# Nanobody substitutions at a predicted interface

The target was the pyridoxamine 5'-phosphate oxidase putative domain-containing protein.

Target sequence: MSLGDDKYLLLTTFRRNGTPVPTPVWAVRRGGTIYAWSAADAGKVKRIRNNADVTIAPCDFRGNPTGDSAPARAKVLDERASEEARHLIGRKYGLVGKITLLGSRIRRGRTGTVGIEITET

Starting nanobody sequence: EVQLLESGGGEVQPGGSLRLSCAASGFTLSRYLMSWYRQAPGKQREWVSHIEHSDYTGYAESVKGRFTISRDNAKNTLYLQMSSLRAEDTAVYYCARVLEYGGIDHDVWGQGTLVTVKP

Computed backbone of the complex, before any changes:
């Protein structure tokens, strides 16, 4: 099973000074690329814009690692690509995923969340 | 109960070395990203170093080349080897298991161990 195929992904992003911030995320693998979903104003989004170098690992729903980490690069997606990422997330996580995506769209609007493209390095 | 206990602090002359230890209980340390932080008197707590589950490491710029993070999985213990110590390294050092989940920090902290580098 490749990274991004597990139910959850532990995405570790870094502050400017190097401080690590590990966060579990919903993620889906399509081909050689992993797509994650986040609130647009989340700290991980700001950190990725500053430093695209991240690490990823499989984890449980609370973020407890369940396998080895790997280095990767992350890119915050534009609105069109974010909508595609949200669609992929909705397909993977079924009804719970679709309800969560809808609730977030109601609370935050369409541009209140973004996709994150992650590629192992 | 999840707990972290630091030890190994003390007084040292500039240029000296110390090794800090952090014993973990209630969880398997090697499965998590583990960090060292420090807090000098009158200053905010700052990140020093981390080690990930798969042994990827990072260091604050101020300690690169002088400090080495490691762990002993059999003893469930995290280490910080400090060398070429300077007066500005004087601080209480903390180990931590860091995790942000649901927008909330679920960090576990030790009580700290004092390192004093004499002027």
């Amino acid at each position: 099973m490749s990274l991004g195929d597990d139910k959850y992904l532990l995405l570790t992003t870094f502050r400017r000074n190097g401080t690590p911030v590990p966060t579990p995320v919903w993620a889906v693998r399509r081909g050689g690329t992993i797509y994650a979903w986040s609130a647009a104003d989340a700290g991980k989004v700001k950190r990725i814009r500053n430093n695209a170098d991240v690490t990823i690992a499989p984890c449980d729903f609370r973020g407890n690692p369940t396998g080895d980490s790997a280095p990767a690069r992350a890119k915050v997606l534009d609105e069109r690509a974010s909508e595609e990422a949200r669609h992929l997330i909705g397909r993977k996580y079924g009804l719970v995923g679709k309800i969560t995506l809808l609730g977030s769209r109601i609370r935050r609007g369409r541009t209140g969340t973004v996709g994150i493209e992650i590629t192992e390095t | 109960e999840v707990q972290l206990l630091e030890s190994g602090g003390g007084e040292v002359q500039p240029g000296g070395s110390l090794r800090l230890s952090c014993a973990a209980s209630g969880f398997t340390l090697s499965r998590y990203l583990m960090s060292w932080y420090r807090q000098a008197p009158g200053k905010q707590r700052e990140w020093v170093s981390h080690i990930e589950h798969s042994d990827y490491t990072g260091y604050a710029e101020s300690v690169k080349g002088r400090f080495t993070i490691s762990r002993d999985n059999a003893k469930n213990t995290l280490y910080l080897q400090m060398s070429s110590l300077r007066a500005e390294d004087t601080a209480v050092y903390y180990c931590a298991r860091v995790l942000e989940y649901g927008g909330i920090d679920h960090d576990v902290w030790g009580q700290g161990t004092l390192v004093t580098v004499k002027p």

All structures and outcomes described here were computed from models of the binding interface, not measured.

## CDR1 and CDR2 beside the target's loop

The first step was Arg31Ile, in the binder's CDR1 (numbered sequentially along the chain), where arginine only grazed target Pro65. Incorporating it was predicted to reduce affinity sharply, so the starting design remained the reference, the best design so far. The variant could not be placed reliably on the target, a loss that so slight a contact did not explain.

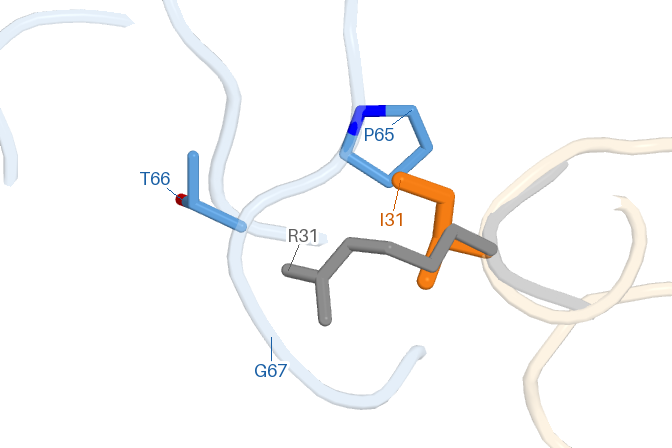
Arg31Ile overlaid on the earlier pose, with the old side chain gray, the new one orange, and target Pro65, Thr66 and Gly67 blue. The close-ups each come from a single predicted structure, whose polar contacts are dashed; some don't hold up in repeat predictions, and the text doesn't count them.

Let's talk about Glu52Leu, in CDR2. The glutamate hydrogen-bonded to target Thr55 and Ser69 and rested against Thr55. The substitution badly hurt predicted binding, and no dependable pose emerged. Leucine's side chain cannot accept hydrogen bonds, so it probably left both target hydroxyls without their partner.

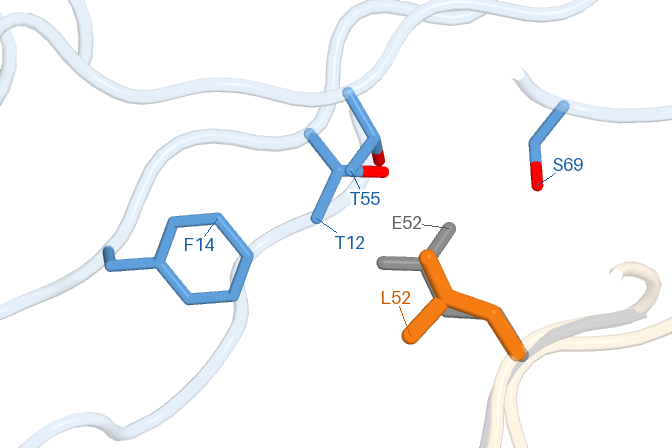
Glu52Leu overlaid on the earlier pose, near target Thr55 and Ser69.

## CDR3 and the other loops around the target's strands

The next step, Tyr101Ile, replaced a CDR3 ring that lay against target Pro24 and Arg62. Relative to the reference, it made the nanobody a better predicted binder and was carried forward. Isoleucine kept both contacts, and neighboring binder Glu100 gained a backbone hydrogen bond to target Thr23. The more compact side chain may have let the loop settle closer to the strand.

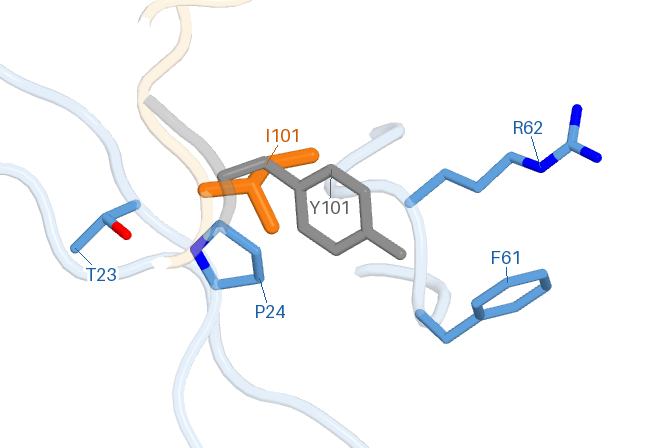
Tyr101Ile beside target Thr23, Pro24 and Arg62.

Ser54Asp and Leu99Ile came together. Binder Ser54 hydrogen-bonded to the backbone and side chain of target Ser69, while Leu99 leaned on target Gly63. The binder bearing both fell far below the reference in the predictions, with no trustworthy placement. A new charge at 54 or branching near the backbone at 99 could have been responsible; the step did not separate them.

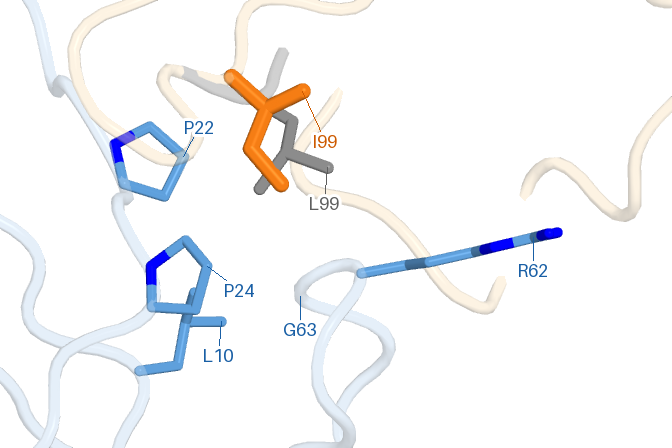
Leu99Ile near target Pro22, Arg62 and Gly63.

Ser54Tyr changed only the serine that bonded to target Ser69. Incorporating it was expected to weaken binding greatly. Modelling found no convincing complex, perhaps because a large ring could not place its hydroxyl where the short serine had.

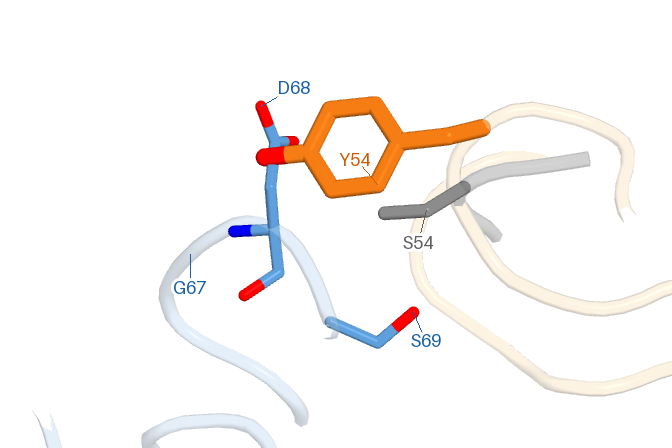
Ser54Tyr overlaid on the earlier pose, beside target Gly67, Asp68 and Ser69.

Consider Leu33Phe, in CDR1, where leucine nestled against target Pro20 and Pro22. It severely hurt predicted binding and left the binder's position uncertain. Aromatic rings often pair well with proline, but this space may have been too tight for one.

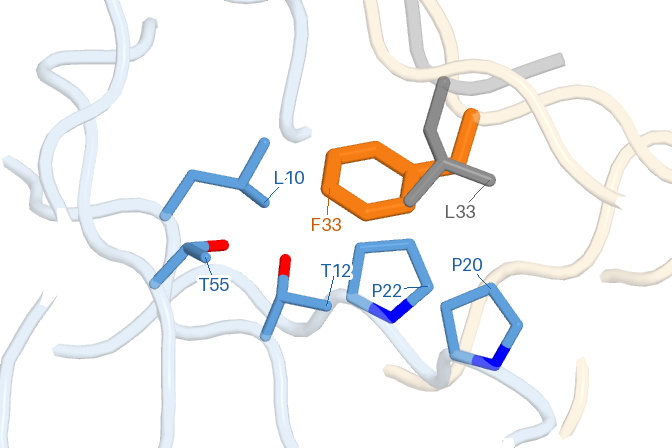
Leu33Phe near target Pro20 and Pro22.

Val98Asn was paired with Ile101Tyr. Binder Val98 touched target Pro22, and Ile101 touched target Pro24 and Arg62. Relative to the reference, the pair gave a poorer predicted binder. Asn98 merely brushed target Pro20 and Pro22, while Tyr101 retained only Pro24. Undoing the favorable isoleucine substitution probably contributed, and a polar amide may have suited the prolines less well than valine.

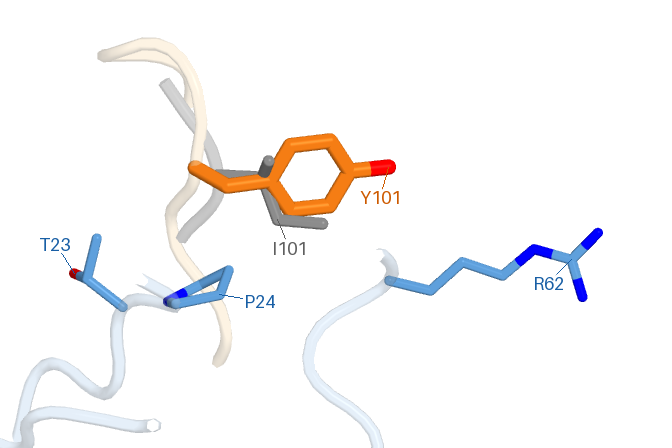
Ile101Tyr beside target Thr23, Pro24 and Arg62.

## Hydrogen bonds and packing in CDR2 and CDR3

His53Leu replaced a CDR2 residue that lay against target Pro65, Asp68 and Ser69 and hydrogen-bonded to the backbone of Gly67 and Ser69. The binder bearing it was predicted to underperform the reference by a wide margin, and lacked a credible pose. A nonpolar side chain was probably a poor match for this exposed backbone.

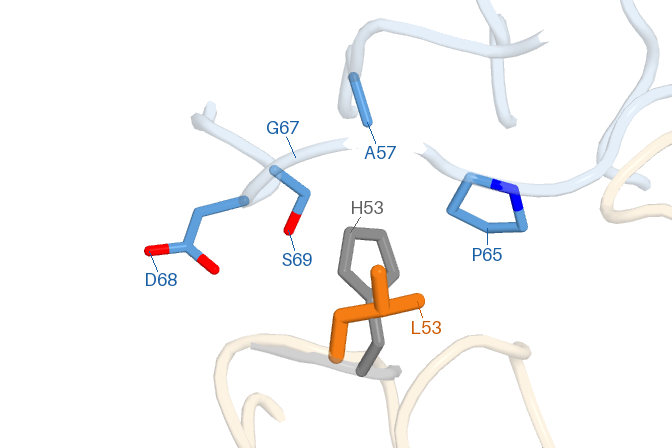
His53Leu overlaid on the earlier pose, near target Pro65, Gly67 and Ser69.

Glu100Phe altered a well-connected CDR3 residue. The glutamate touched target Val21, made backbone hydrogen bonds with Pro22 and Thr23, and formed a salt bridge with Arg47. Incorporating phenylalanine lowered computed affinity steeply, with no reliable complex. The likely costs were the lost charge pairing and a bulky ring crowding the strand.

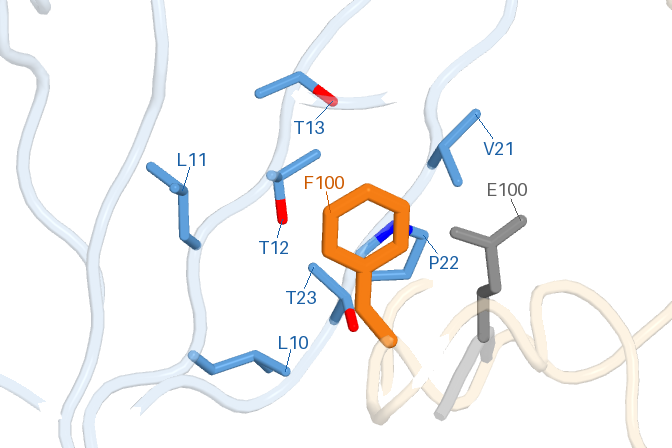
Glu100Phe overlaid on the earlier pose, beside target Val21, Pro22 and Thr23.

Let's return to Glu52Leu, this time in the reference carrying Ile101. The glutamate still hydrogen-bonded to target Thr55 and Ser69. Its replacement again did great harm to predicted binding, and no secure pose was found. The change in CDR3 apparently could not compensate for losing these polar contacts.

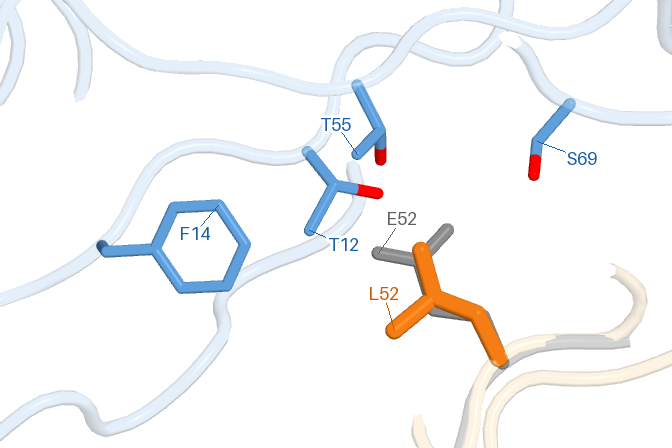
Glu52Leu overlaid on the earlier pose, among target Thr12, Phe14, Thr55 and Ser69.

Val98Met lengthened the binder side chain resting on target Pro22. Relative to the reference, it produced a much poorer predicted binder that could not be positioned with confidence. Alongside the earlier asparagine variant, this suggested a preference for something both compact and nonpolar.

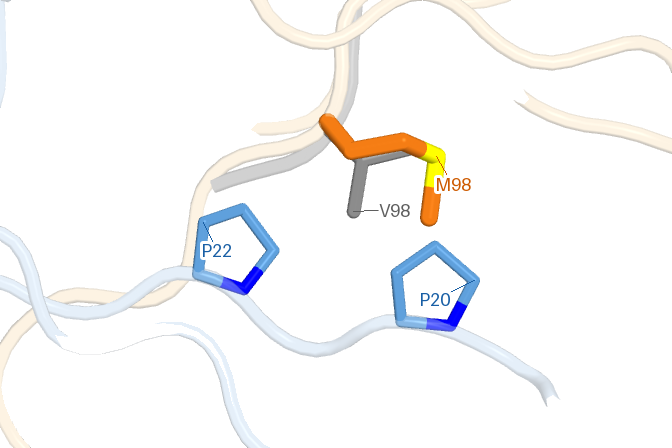
Val98Met beside target Pro20 and Pro22.

The next step combined Tyr56Gly and Ile101Glu. Binder Tyr56 lay on target Pro71, and Ile101 on target Pro24 and Arg62. The binder bearing both was predicted to perform about like the reference, which was retained. Its pose, however, was different. Gly56 had no lasting contact, while Glu101 touched target Trp37, Ser38, Ser104, Arg108 and Thr113, hydrogen-bonded to Ser104, and formed salt bridges with Arg107 and Arg108. These new partners may have offset the lost ones, so the tie said little about glutamate at the original site.

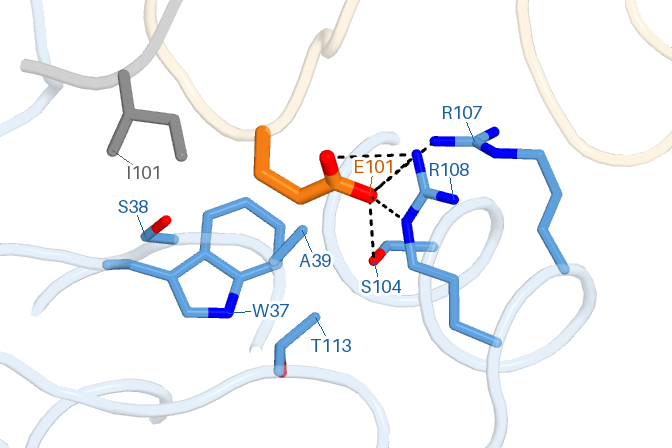
Ile101Glu with the old binder overlaid on the new pose, near target Trp37, Ser104, Arg107 and Arg108.

Glu100Met revisited the binder glutamate that ran along target Val21 to Thr23 and paired with Arg47. Incorporating it was predicted to cut affinity heavily, and the pose was unresolved. Since flexible methionine fared poorly just as phenylalanine had, loss of the carboxylate seemed a better explanation than bulk alone.

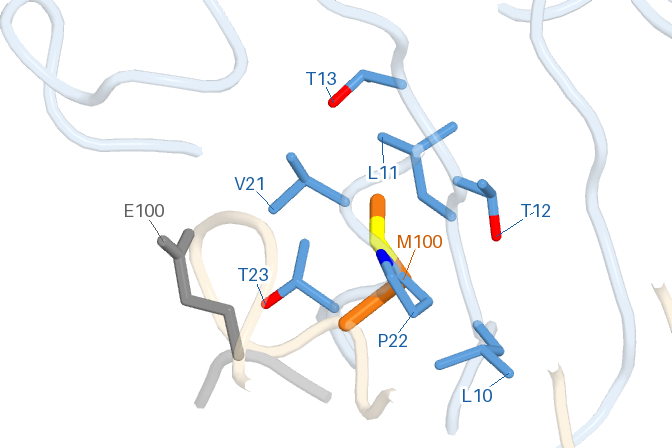
Glu100Met overlaid on the earlier pose, beside target Val21, Pro22 and Thr23.

## CDR2 around target Thr55 and Ser69

Now take His53Ser. The histidine contacted target Pro65, Asp68 and Ser69 and bonded to the backbone of Gly67 and Ser69. The substitution helped predicted binding and joined Ile101 in the reference. Serine kept only the hydrogen bond to the Ser69 backbone, so fewer contacts accompanied a better result. A small polar residue may have satisfied that backbone with less crowding than histidine, something leucine's side chain could not do.

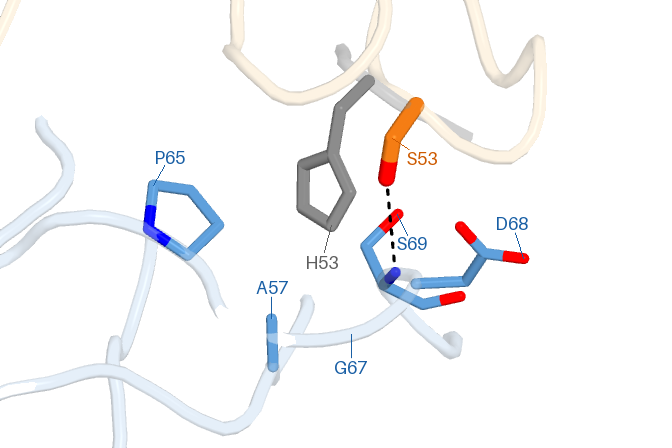
His53Ser near target Pro65, Gly67, Asp68 and Ser69.

Tyr56Arg replaced a tyrosine that had no persistent target contact in this reference. Relative to the reference, it made a poorer predicted binder. Arginine bonded to the backbone of target Ser69 and touched Pro71. Elsewhere, binder Tyr37 met target Thr19, binder Leu99 met Pro22, and binder Glu100 gained a hydrogen bond to Thr23. However, binder Glu52 and Ser53 lost their respective bonds to target Thr55 and Ser69, and binder Val98 left Pro22. The displaced contacts were probably worth more than the new ones.

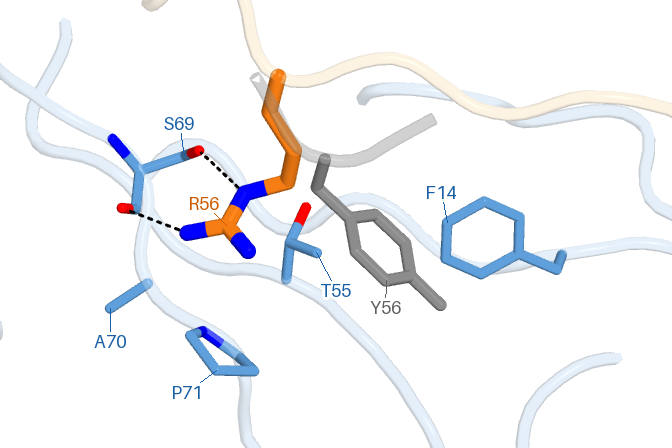
Tyr56Arg near target Thr55, Ser69 and Pro71.

Ser54Thr added a methyl group to the binder serine that touched and hydrogen-bonded to target Ser69. The binder bearing it trailed the reference badly in the predictions and had no well-defined pose. Because threonine retains a hydroxyl, limited room was a plausible cause, consistent with the tyrosine and aspartate variants.

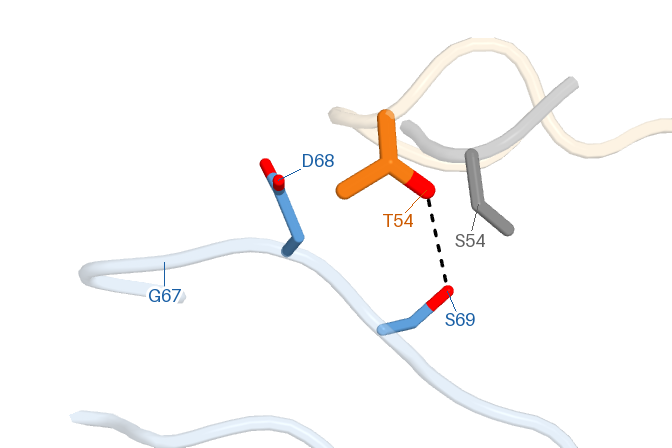
Ser54Thr beside target Gly67, Asp68 and Ser69.

Tyr56Arg then appeared together with Gly102Asp, in CDR3. Neither original residue held a steady contact with the target. Incorporating both boosted predicted affinity, and the pair entered the reference. Arg56 now rested against target Thr55, and binder His50 gained contact with target Phe14. Since Tyr56Arg alone had been unfavorable, Asp102 evidently made the difference in this pairing, yet it had no stable target contact to explain why. It may have acted through loop shape or overall charge.

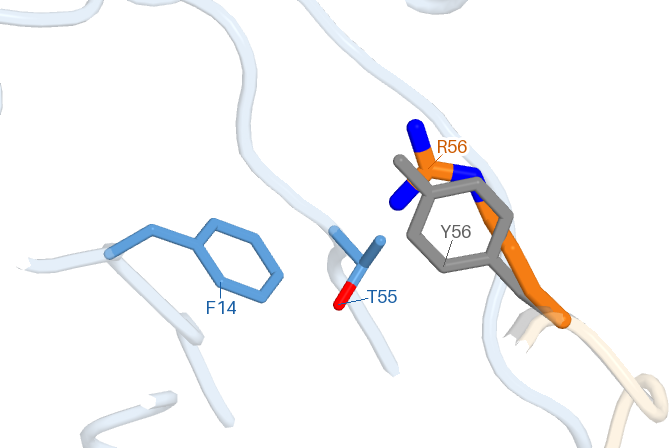
Tyr56Arg beside target Phe14 and Thr55.

Let's talk about His50Asn with Ser53Asn. Binder His50 lay against target Phe14 and Pro20, and Ser53 bonded to the backbone of target Ser69. Together the substitutions greatly hurt predicted binding, leaving no reliable pose. Lost ring packing at 50 or altered hydrogen-bond geometry at 53 might have been the cause, but neither substitution was tried alone.

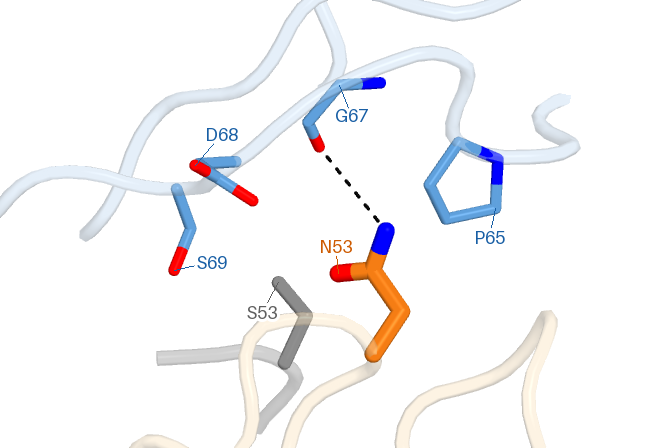
Ser53Asn near target Pro65, Gly67, Asp68 and Ser69.

## The interface as a whole

The best design carried His53Ser, Tyr56Arg, Tyr101Ile and Gly102Asp. It was predicted to bind far better than the start, with a confidently modelled interface.

Final sequence: EVQLLESGGGEVQPGGSLRLSCAASGFTLSRYLMSWYRQAPGKQREWVSHIESSDRTGYAESVKGRFTISRDNAKNTLYLQMSSLRAEDTAVYYCARVLEIDGIDHDVWGQGTLVTVKP

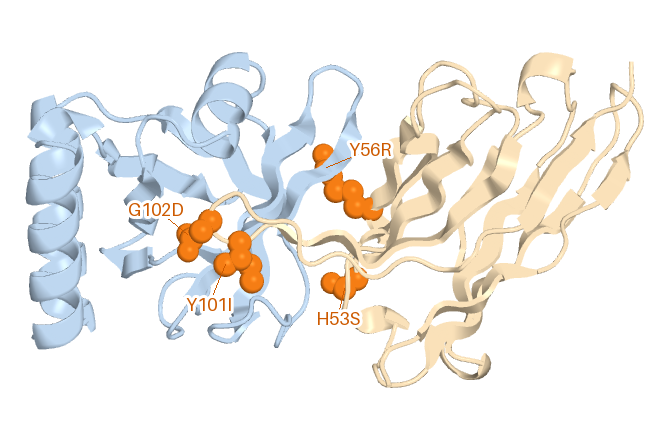
The whole final complex, with the target pale blue, the binder pale orange, and side chains that differ from the start as orange spheres.

The predictions favored a polar CDR2 facing target Thr55 and Ser69: glutamate at binder position 52 to bond with both hydroxyls, and small serines at 53 and 54 to bond with Ser69. Arginine at 56 was favored only alongside aspartate at 102.

Along target Pro20, Pro22 and Pro24, they favored modest aliphatic side chains, namely binder Leu33, Val98 and Ile101. Binder Glu100 paired its backbone with target Pro22 and was preferred to both nonpolar replacements, although its salt bridge to Arg47 was not seen in the final model.

Binder His50 on target Phe14 and Pro20, and binder Leu99 on target Gly63, added packing but were changed only in pairs. Binder Tyr32, against target Asn64 and Pro65, and framework Trp47, along target Asn17 to Pro20, were never varied.

The predictions argued against nonpolar replacements at binder positions 52, 53 and 100, extra bulk at 33, 54 and 98, and isoleucine in place of Arg31.